The starting design is a 65-residue minibinder that lays two of its three helices against a bacterial flavodoxin-like domain-containing protein.

Target sequence: MKTLIVYDSFFGNTEKIAQAIGNSLSFKENVETLRVSEVKPEQLIGLELIIVGSPTRVFKPTKAIMNFLNKIPLSGLKGVKVAAFDTRISTANVSSRLLNILVKLFGYAAKPIAYKLEKKGGSLIIPPEGFFVKDSKGPLKDGELERAVDWAKIIMKTL

Starting design: MAEALVRFFFRQPGPDDPDILENLEEAIRQAAPVLKKELGIDEKKFLKELRKEYKRVKKELKAAQ

Predicted complex (target, then binder):
Amino acid sequence: MKTLIVYDSFFGNTEKIAQAIGNSLSFKENVETLRVSEVKPEQLIGLELIIVGSPTRVFKPTKAIMNFLNKIPLSGLKGVKVAAFDTRISTANVSSRLLNILVKLFGYAAKPIAYKLEKKGGSLIIPPEGFFVKDSKGPLKDGELERAVDWAKIIMKTL
Amino acid sequence: MAEALVRFFFRQPGPDDPDILENLEEAIRQAAPVLKKELGIDEKKFLKELRKEYKRVKKELKAAQ
Repeated sequence: MKTLIVYDSFFGNTEKIAQAIGNSLSFKENVETLRVSEVKPEQLIGLELIIVGSPTRVFKPTKAIMNFLNKIPLSGLKGVKVAAFDTRISTANVSSRLLNILVKLFGYAAKPIAYKLEKKGGSLIIPPEGFFVKDSKGPLKDGELERAVDWAKIIMKTL
Repeated sequence: MAEALVRFFFRQPGPDDPDILENLEEAIRQAAPVLKKELGIDEKKFLKELRKEYKRVKKELKAAQ
């Protein structure tokens, strides 16, 4: 199963999630886990699974992730299974009705990533997922690396 | 209302970069009908307040580091 995990990360949190996912896949020797800046067009050739992750920047993935997705030709992911994830800070303890309305309307980075992957012909195999950080520079909330491993196991079951 | 929004998004897992304000402004513009209906928010007045709070909070957080 030729697999590419593409991520952007500024403080290591999204990178840790991406690496945990890649290391948990049973076919990990066929898995490349790359920063979005390191991905070349040749690495999309013959791809069977792509997983894309980004930190959330005000409801959106990073510009680098969106630029990568935009450069994929229309139907370029035809026959390719796709999944998306992000890292985020929880709104559960925030008492702002404005923020809650905006989050309900726009969601987080994984939603637009998944939408774009489908627009490029990909088959979304699992709902978009988010992993929590405690603060802007991290660390990840306790248990989130284990959740990433569990998410990867669910992905393997859907293949 | 603007202050809480700005403070939350400075905590997001991403760069402390100029796109935070741009993305917040776009979200407010896109959500303007809902925000007016649900919260009585005037788009233009709120965007002005948002820019003011962004500058103030950014300066505050930078000085505390």

Binder Leu5, Phe8, Phe9 and Leu35 cover a hydrophobic surface that includes target Val58, Phe59, Ile89, Leu98, Leu99 and Leu102. Nearby, binder Asp17, Asp19 and Glu26 form salt bridges with a basic patch, target Arg57, Lys60 and Lys63.

All structures and effects on binding described here are computational predictions rather than measurements. Each step makes substitutions in the parent sequence, the best design so far, and is compared with it. Substituted residues are the binder's, and the partners they touch are the target's.

What happens with M1D, L5Q, R11F and L39S? Met1, Leu5 and Leu39 all touch target Leu98, while Arg11 pairs with Asp135 and hydrogen-bonds to Ser136. Predicted affinity falls sharply, and no reliable pose emerges. Making these hydrophobic side chains polar probably leaves the Leu98 surface poorly covered, though the loss of Arg11 may contribute.

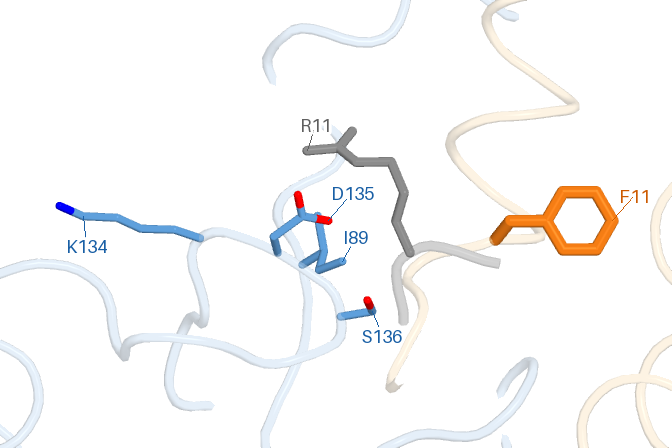
R11F, overlaid on the earlier pose near target Ile89, Asp135 and Ser136, with the old side chain gray, the new one orange and target residues blue. Each close-up shows one of several predicted models, with close polar atoms joined by dashes; the discussion ignores those that don't recur across predictions.

How do R11Y, Q12E, P13D and L35F fare? Arg11 pairs with target Asp135, Gln12 grazes Thr56, Pro13 touches Pro55, and Leu35 meets Leu98, Ile101 and Leu102. The variant is predicted to bind more weakly. Asp13 gains a salt bridge to Arg57 and Phe35 keeps the leucine's partners, but Tyr11 loses the arginine's salt bridge and backbone hydrogen bond, a plausible cost.

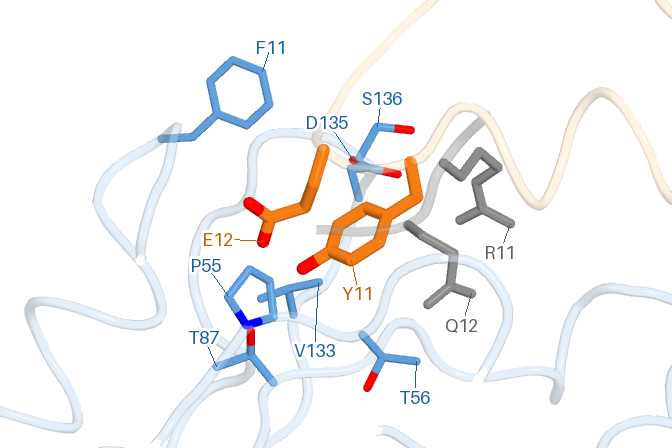
R11Y and Q12E, with target Phe11, Pro55, Asp135 and Ser136.

What does V34K do, at a position resting on target Leu105? Predicted affinity is essentially unchanged. Lys34 touches Ile101 as well, so its long hydrocarbon stem can apparently stand in for valine.

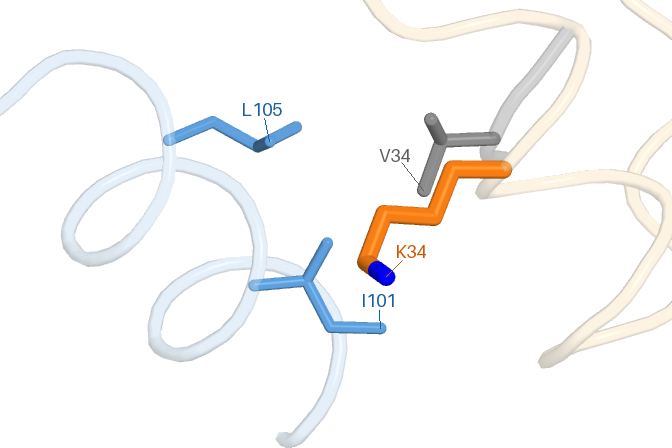
V34K beside target Ile101 and Leu105.

What follows from P13N, which replaces the proline against target Pro55? It is predicted to improve binding and joins the parent sequence. Asn13 hydrogen-bonds to Arg57 through its own backbone and also bonds to the backbone of Val58. Binder Gln12 gains a hydrogen bond to target Thr56. Proline has no backbone NH, so replacing it probably helps this segment fit the target loop.

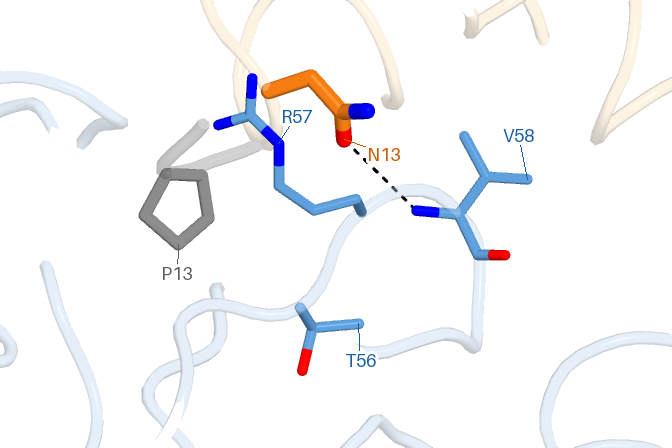
P13N near target Thr56, Arg57 and Val58, with the old binder overlaid on the new pose.

What about F8Y, F9M, D17N and E26W? Phe8 lies against target Ile89, Thr91, Val94 and Leu99, and Phe9 against Val58, Phe59 and Leu99. Asp17 and Glu26 pair with Arg57 and Lys60. Predicted affinity decreases. Tyr8 adds a hydrogen bond to the Ile89 backbone, but Met9 no longer reaches Leu99 and both salt bridges disappear, losses that may outweigh the gain.

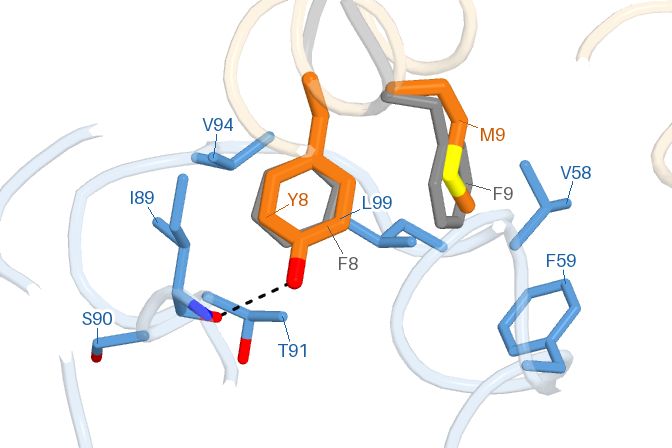
F8Y and F9M, with target Val58, Phe59, Ile89 and Leu99.

How does the design respond to F8E, L24Y, E38Y and L39F? Phe8 sits by target Ile89, Leu24 touches Val58, Glu38 pairs with Arg97, and Leu39 meets Leu98. The set is predicted to impair binding severely, leaving no dependable pose. A charge in the hydrophobic site of Phe8 is a likely culprit, although the new aromatic rings could also crowd the interface.

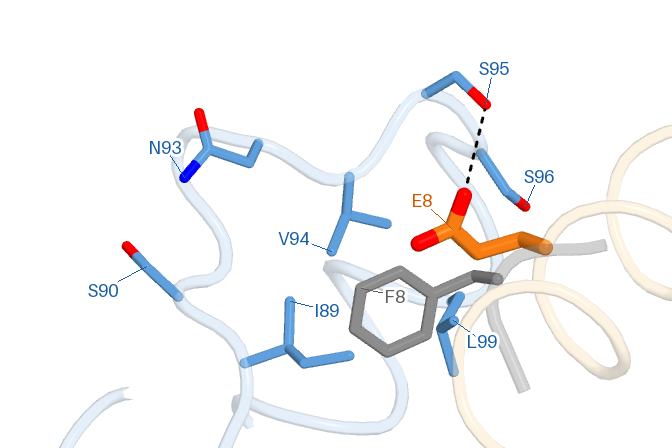
F8E near target Ile89, Val94 and Leu99.

Where do F8L, F9K, N13M and V34E lead? Both phenylalanines touch target Leu99, Asn13 bonds to Arg57 and Val58, and Val34 rests on Leu105. Predicted affinity falls steeply, and the binder cannot be placed with confidence. Removing both rings while adding charge to hydrophobic surfaces plausibly undermines the center of the interface.

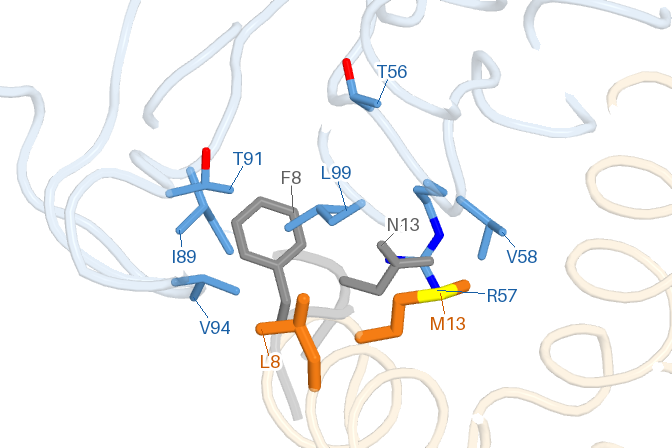
F8L and N13M, with target Arg57, Val58, Ile89 and Leu99.

What comes of R11S, Q12N, I20V and Q30R? Arg11 now bonds to target Lys134 and Ser136, Gln12 bonds to Thr56, Ile20 skims Val58, and Gln30 touches Phe106. This variant is predicted to bind more weakly. Ser11 retains only a bond to Ser136 and Asn12 loses Thr56, while the other positions keep their partners. The shorter side chains at 11 and 12 probably lack the reach.

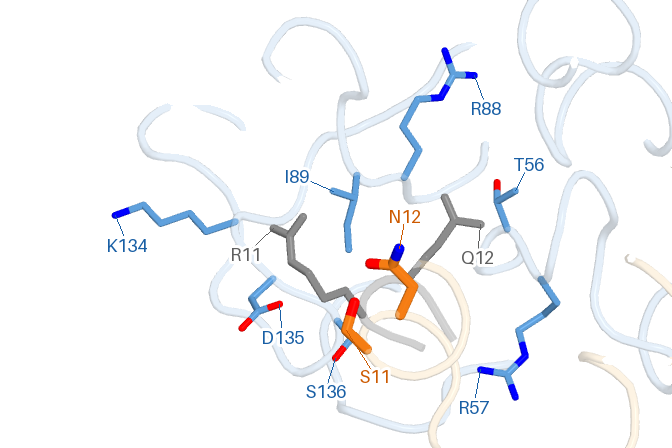
Q12N and R11S, with target Thr56, Ile89, Lys134 and Ser136.

What is the effect of R11K, Q12E, N13R and A27R? Arg11 contacts target Ile89, Lys134 and Ser136, Gln12 and Asn13 bond to the Thr56–Val58 loop, and Ala27 faces Phe59 and Phe106. Predicted affinity decreases. Lys11 keeps the Ser136 bonds but loses Ile89 and Lys134. Arg13 lies against Arg57 and Arg27 near Lys60, so repulsion from the basic patch may contribute.

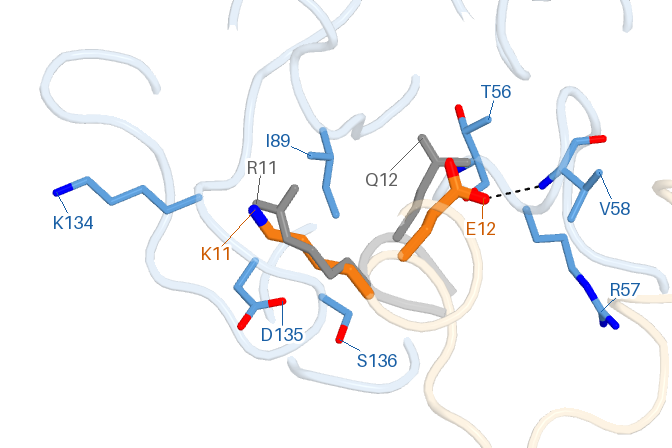
Q12E and R11K, with target Thr56, Val58, Lys134 and Ser136.

How do D17Y, L24R, E26D and A31S turn out? Asp17 and Glu26 pair with target Arg57 and Lys60, while Leu24 and Ala31 touch Val58 and Phe106. They are predicted to impair binding greatly, and no trustworthy pose results. Removing an acid and placing arginine against hydrophobic Val58 both look unfavorable, but their effects cannot be separated.

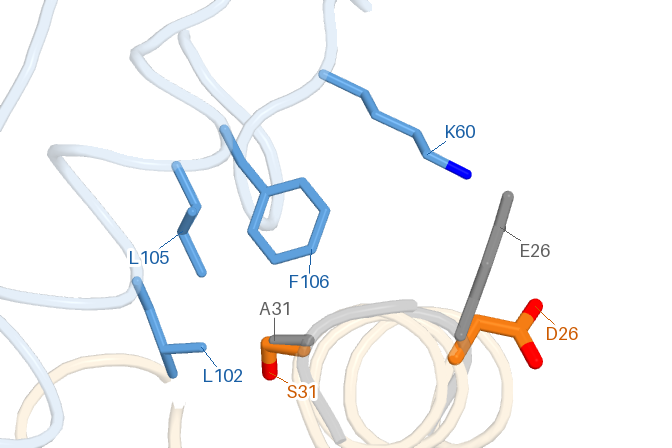
A31S and E26D, with target Lys60, Leu102 and Phe106.

What do Q12L, I20M, N23D and A27P bring? Gln12 bonds to target Thr56, Ile20 and Asn23 lie by Val58, and Ala27 touches Phe59 and Phe106. Predicted affinity falls. Asp23 gains salt bridges to Arg57 and Lys60, but Leu12 loses the hydrogen bond, and binder Arg11 loses some of its contacts. Proline may also strain the second helix.

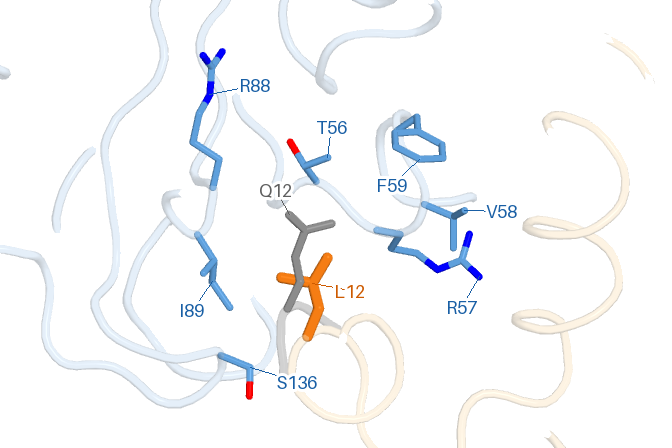
Q12L near target Thr56, Val58 and Ile89.

What happens with F8N alone, replacing the ring against target Ile89, Thr91, Val94 and Leu99? The design is predicted to bind more weakly. Asn8 reaches only Leu99, and binder Arg11 loses its hold on target Ile89 and Lys134. The ring seems both to fill a hydrophobic site and to steady its neighbor.

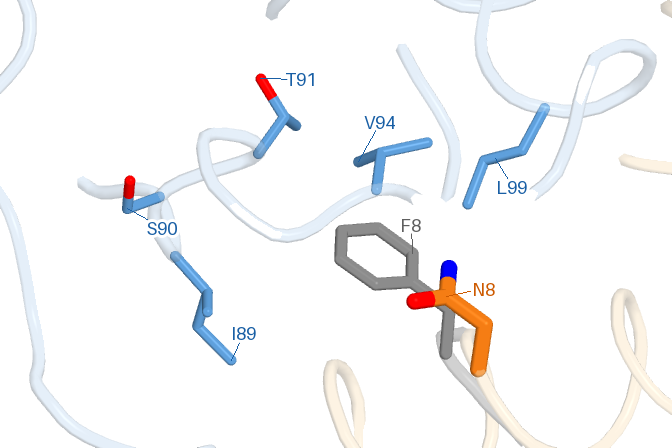
F8N among target Ile89, Thr91, Val94 and Leu99.

And A4K, Q12E, V34K and E53A together? Ala4 and Glu53 have no lasting target contact, Gln12 bonds to target Thr56, and Val34 touches Leu105. Predicted affinity rises, and all four enter the parent sequence. Lys4 hydrogen-bonds to the Ser95 backbone, Glu12 bonds to the Val58 backbone, and Lys34 adds Ile101. V34K was neutral alone, so Lys4 and Glu12 are plausible contributors, though neither is isolated.

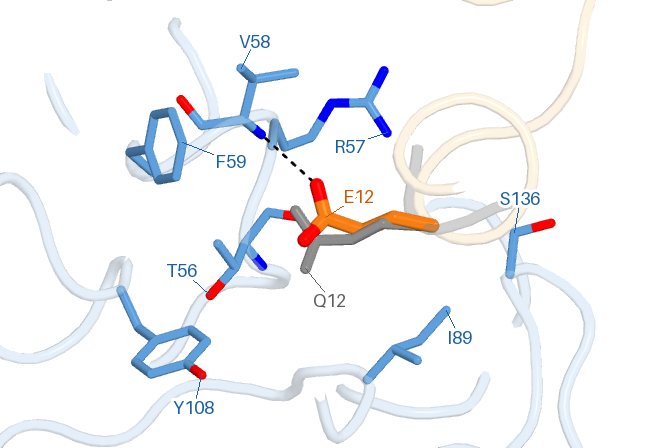
Q12E near target Thr56, Arg57, Val58 and Ile89.

Does P18E matter, at a loop position with no regular target partner? Predicted affinity stays about level, and Pro18 remains. Glu18 finds no partner either, which probably explains the indifference.

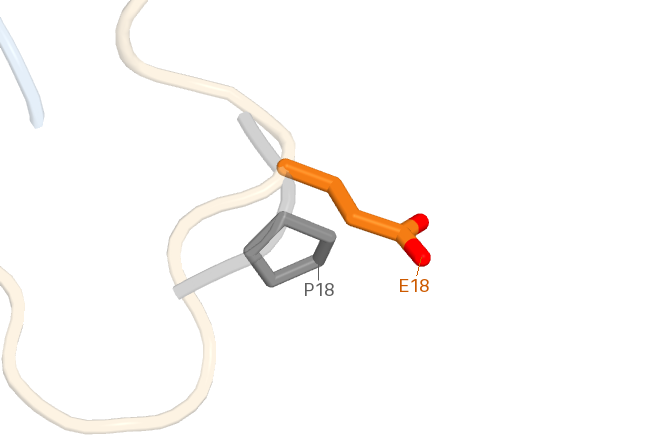
P18E, with no target residue close enough to be drawn.

What results from N13A, P15I, E49K and R51K? Of the old residues, only Asn13 steadily contacts the target, hydrogen-bonding to Arg57. The variant is predicted to bind more tightly and becomes the parent sequence. Ala13 touches Arg57 without that bond, and the other new residues make no stable contact. Binder Asp19 and Ile41 gain packing on target Arg57 and Leu98, but the contacts do not clearly explain the improvement.

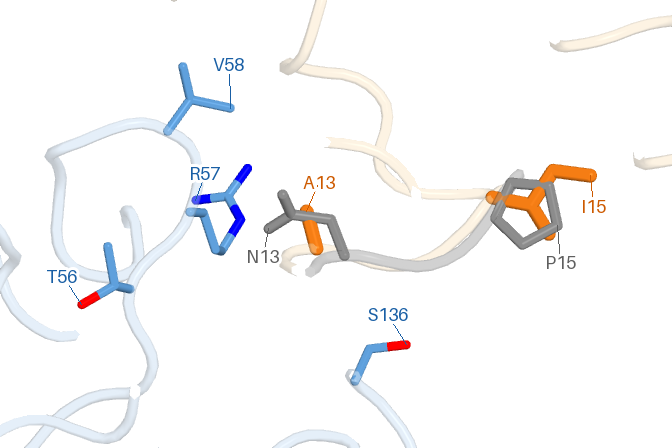
N13A and P15I, with target Thr56, Arg57, Val58 and Ser136.

How do E12Q, A13N, I20M and K58R compare? Glu12 bonds to target Val58, Ala13 touches Arg57, Ile20 packs against Val58, and binder Lys58 has no steady partner. Predicted affinity decreases. Gln12 and Asn13 add hydrogen bonds, yet Met20 only brushes Val58, and binder Asp19 and Asn23 lose their links to target Arg57. A looser grip on that arginine may be responsible.

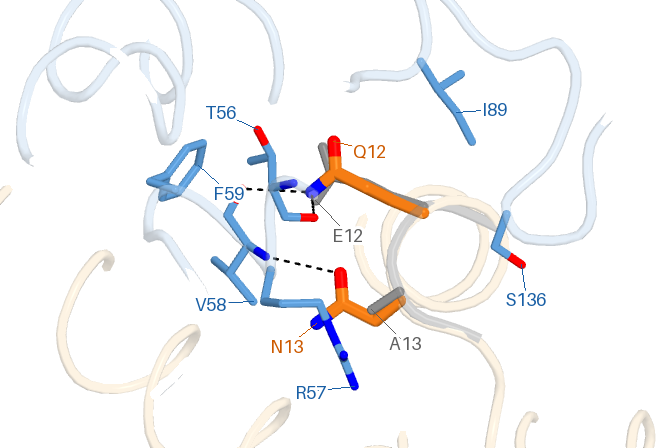
E12Q and A13N, with target Thr56, Arg57 and Val58.

What does G14I do to a loop glycine that just grazes target Ser136? It is predicted to impair binding markedly. Ile14 reaches target Phe10 and Phe11, but binder Ala13 and Asp19 lose their packing on target Arg57. Glycine probably permits a turn that a bulky, branched residue distorts.

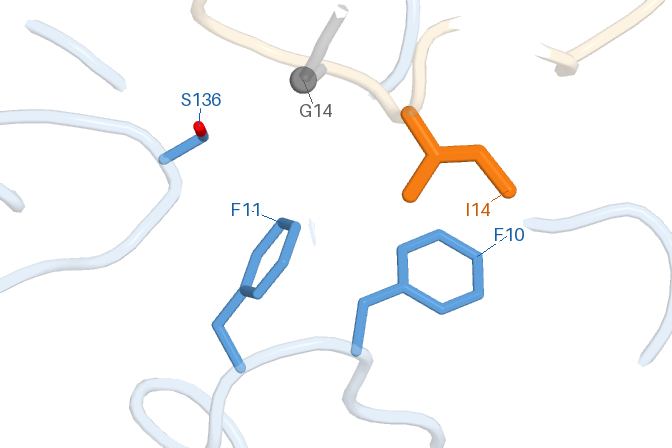
G14I near target Phe10, Phe11 and Ser136.

What about I20V, where isoleucine lies against target Val58? Predicted affinity hardly moves, and Ile20 stays. Valine keeps the contact, suggesting that the extra carbon matters little.

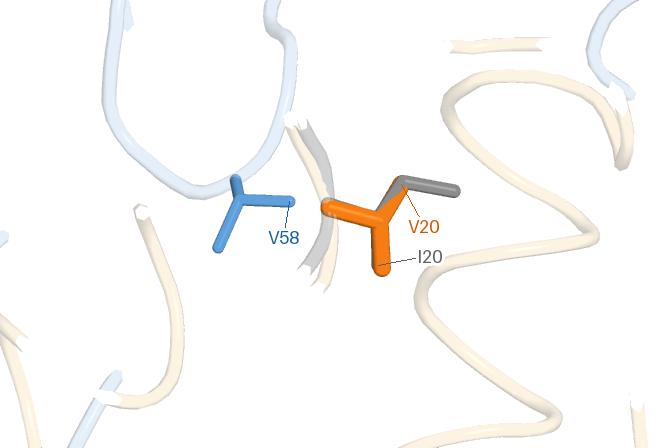
I20V beside target Val58.

The best design overall carries A4K, Q12E, P13A, P15I, V34K, E49K, R51K and E53A. It is predicted to bind much more tightly than the starting design, with a confidently modelled interface.

Final design: MAEKLVRFFFREAGIDDPDILENLEEAIRQAAPKLKKELGIDEKKFLKKLKKAYKRVKKELKAAQ

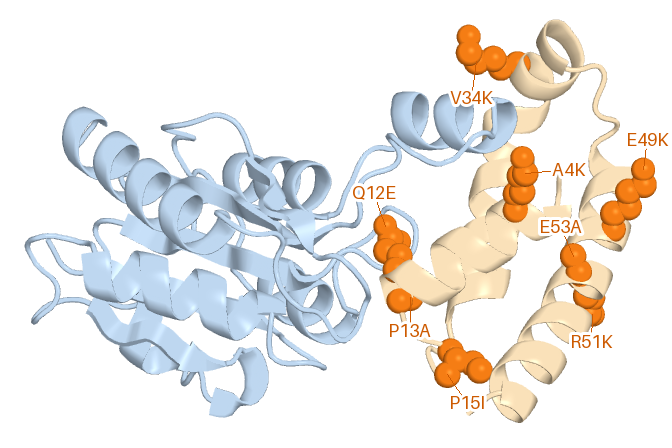
The final complex, with the target pale blue, the binder pale orange and side chains that differ from the start as orange spheres.

The predictions favor a hydrophobic center on the binder: Phe8 against target Ile89, Val94 and Leu99, Phe9 against Val58 and Phe59, and leucines at 5, 24, 35 and 39. The evidence is most direct for Phe8, since the others changed only in groups. Around this center, they favor Arg11 reaching target Lys134 and Ser136, Glu12 bonding to the Val58 backbone, and acids at 17, 19 and 26 facing the basic patch. Alanine or asparagine suits position 13, and glycine suits 14. Lys4 is part of a favored combination, while position 20 accepts isoleucine or valine and position 34 accepts valine or lysine. The predictions argue against polar or charged residues in the hydrophobic center, added positive charge near target Arg57 and Lys60, and bulk at binder position 14.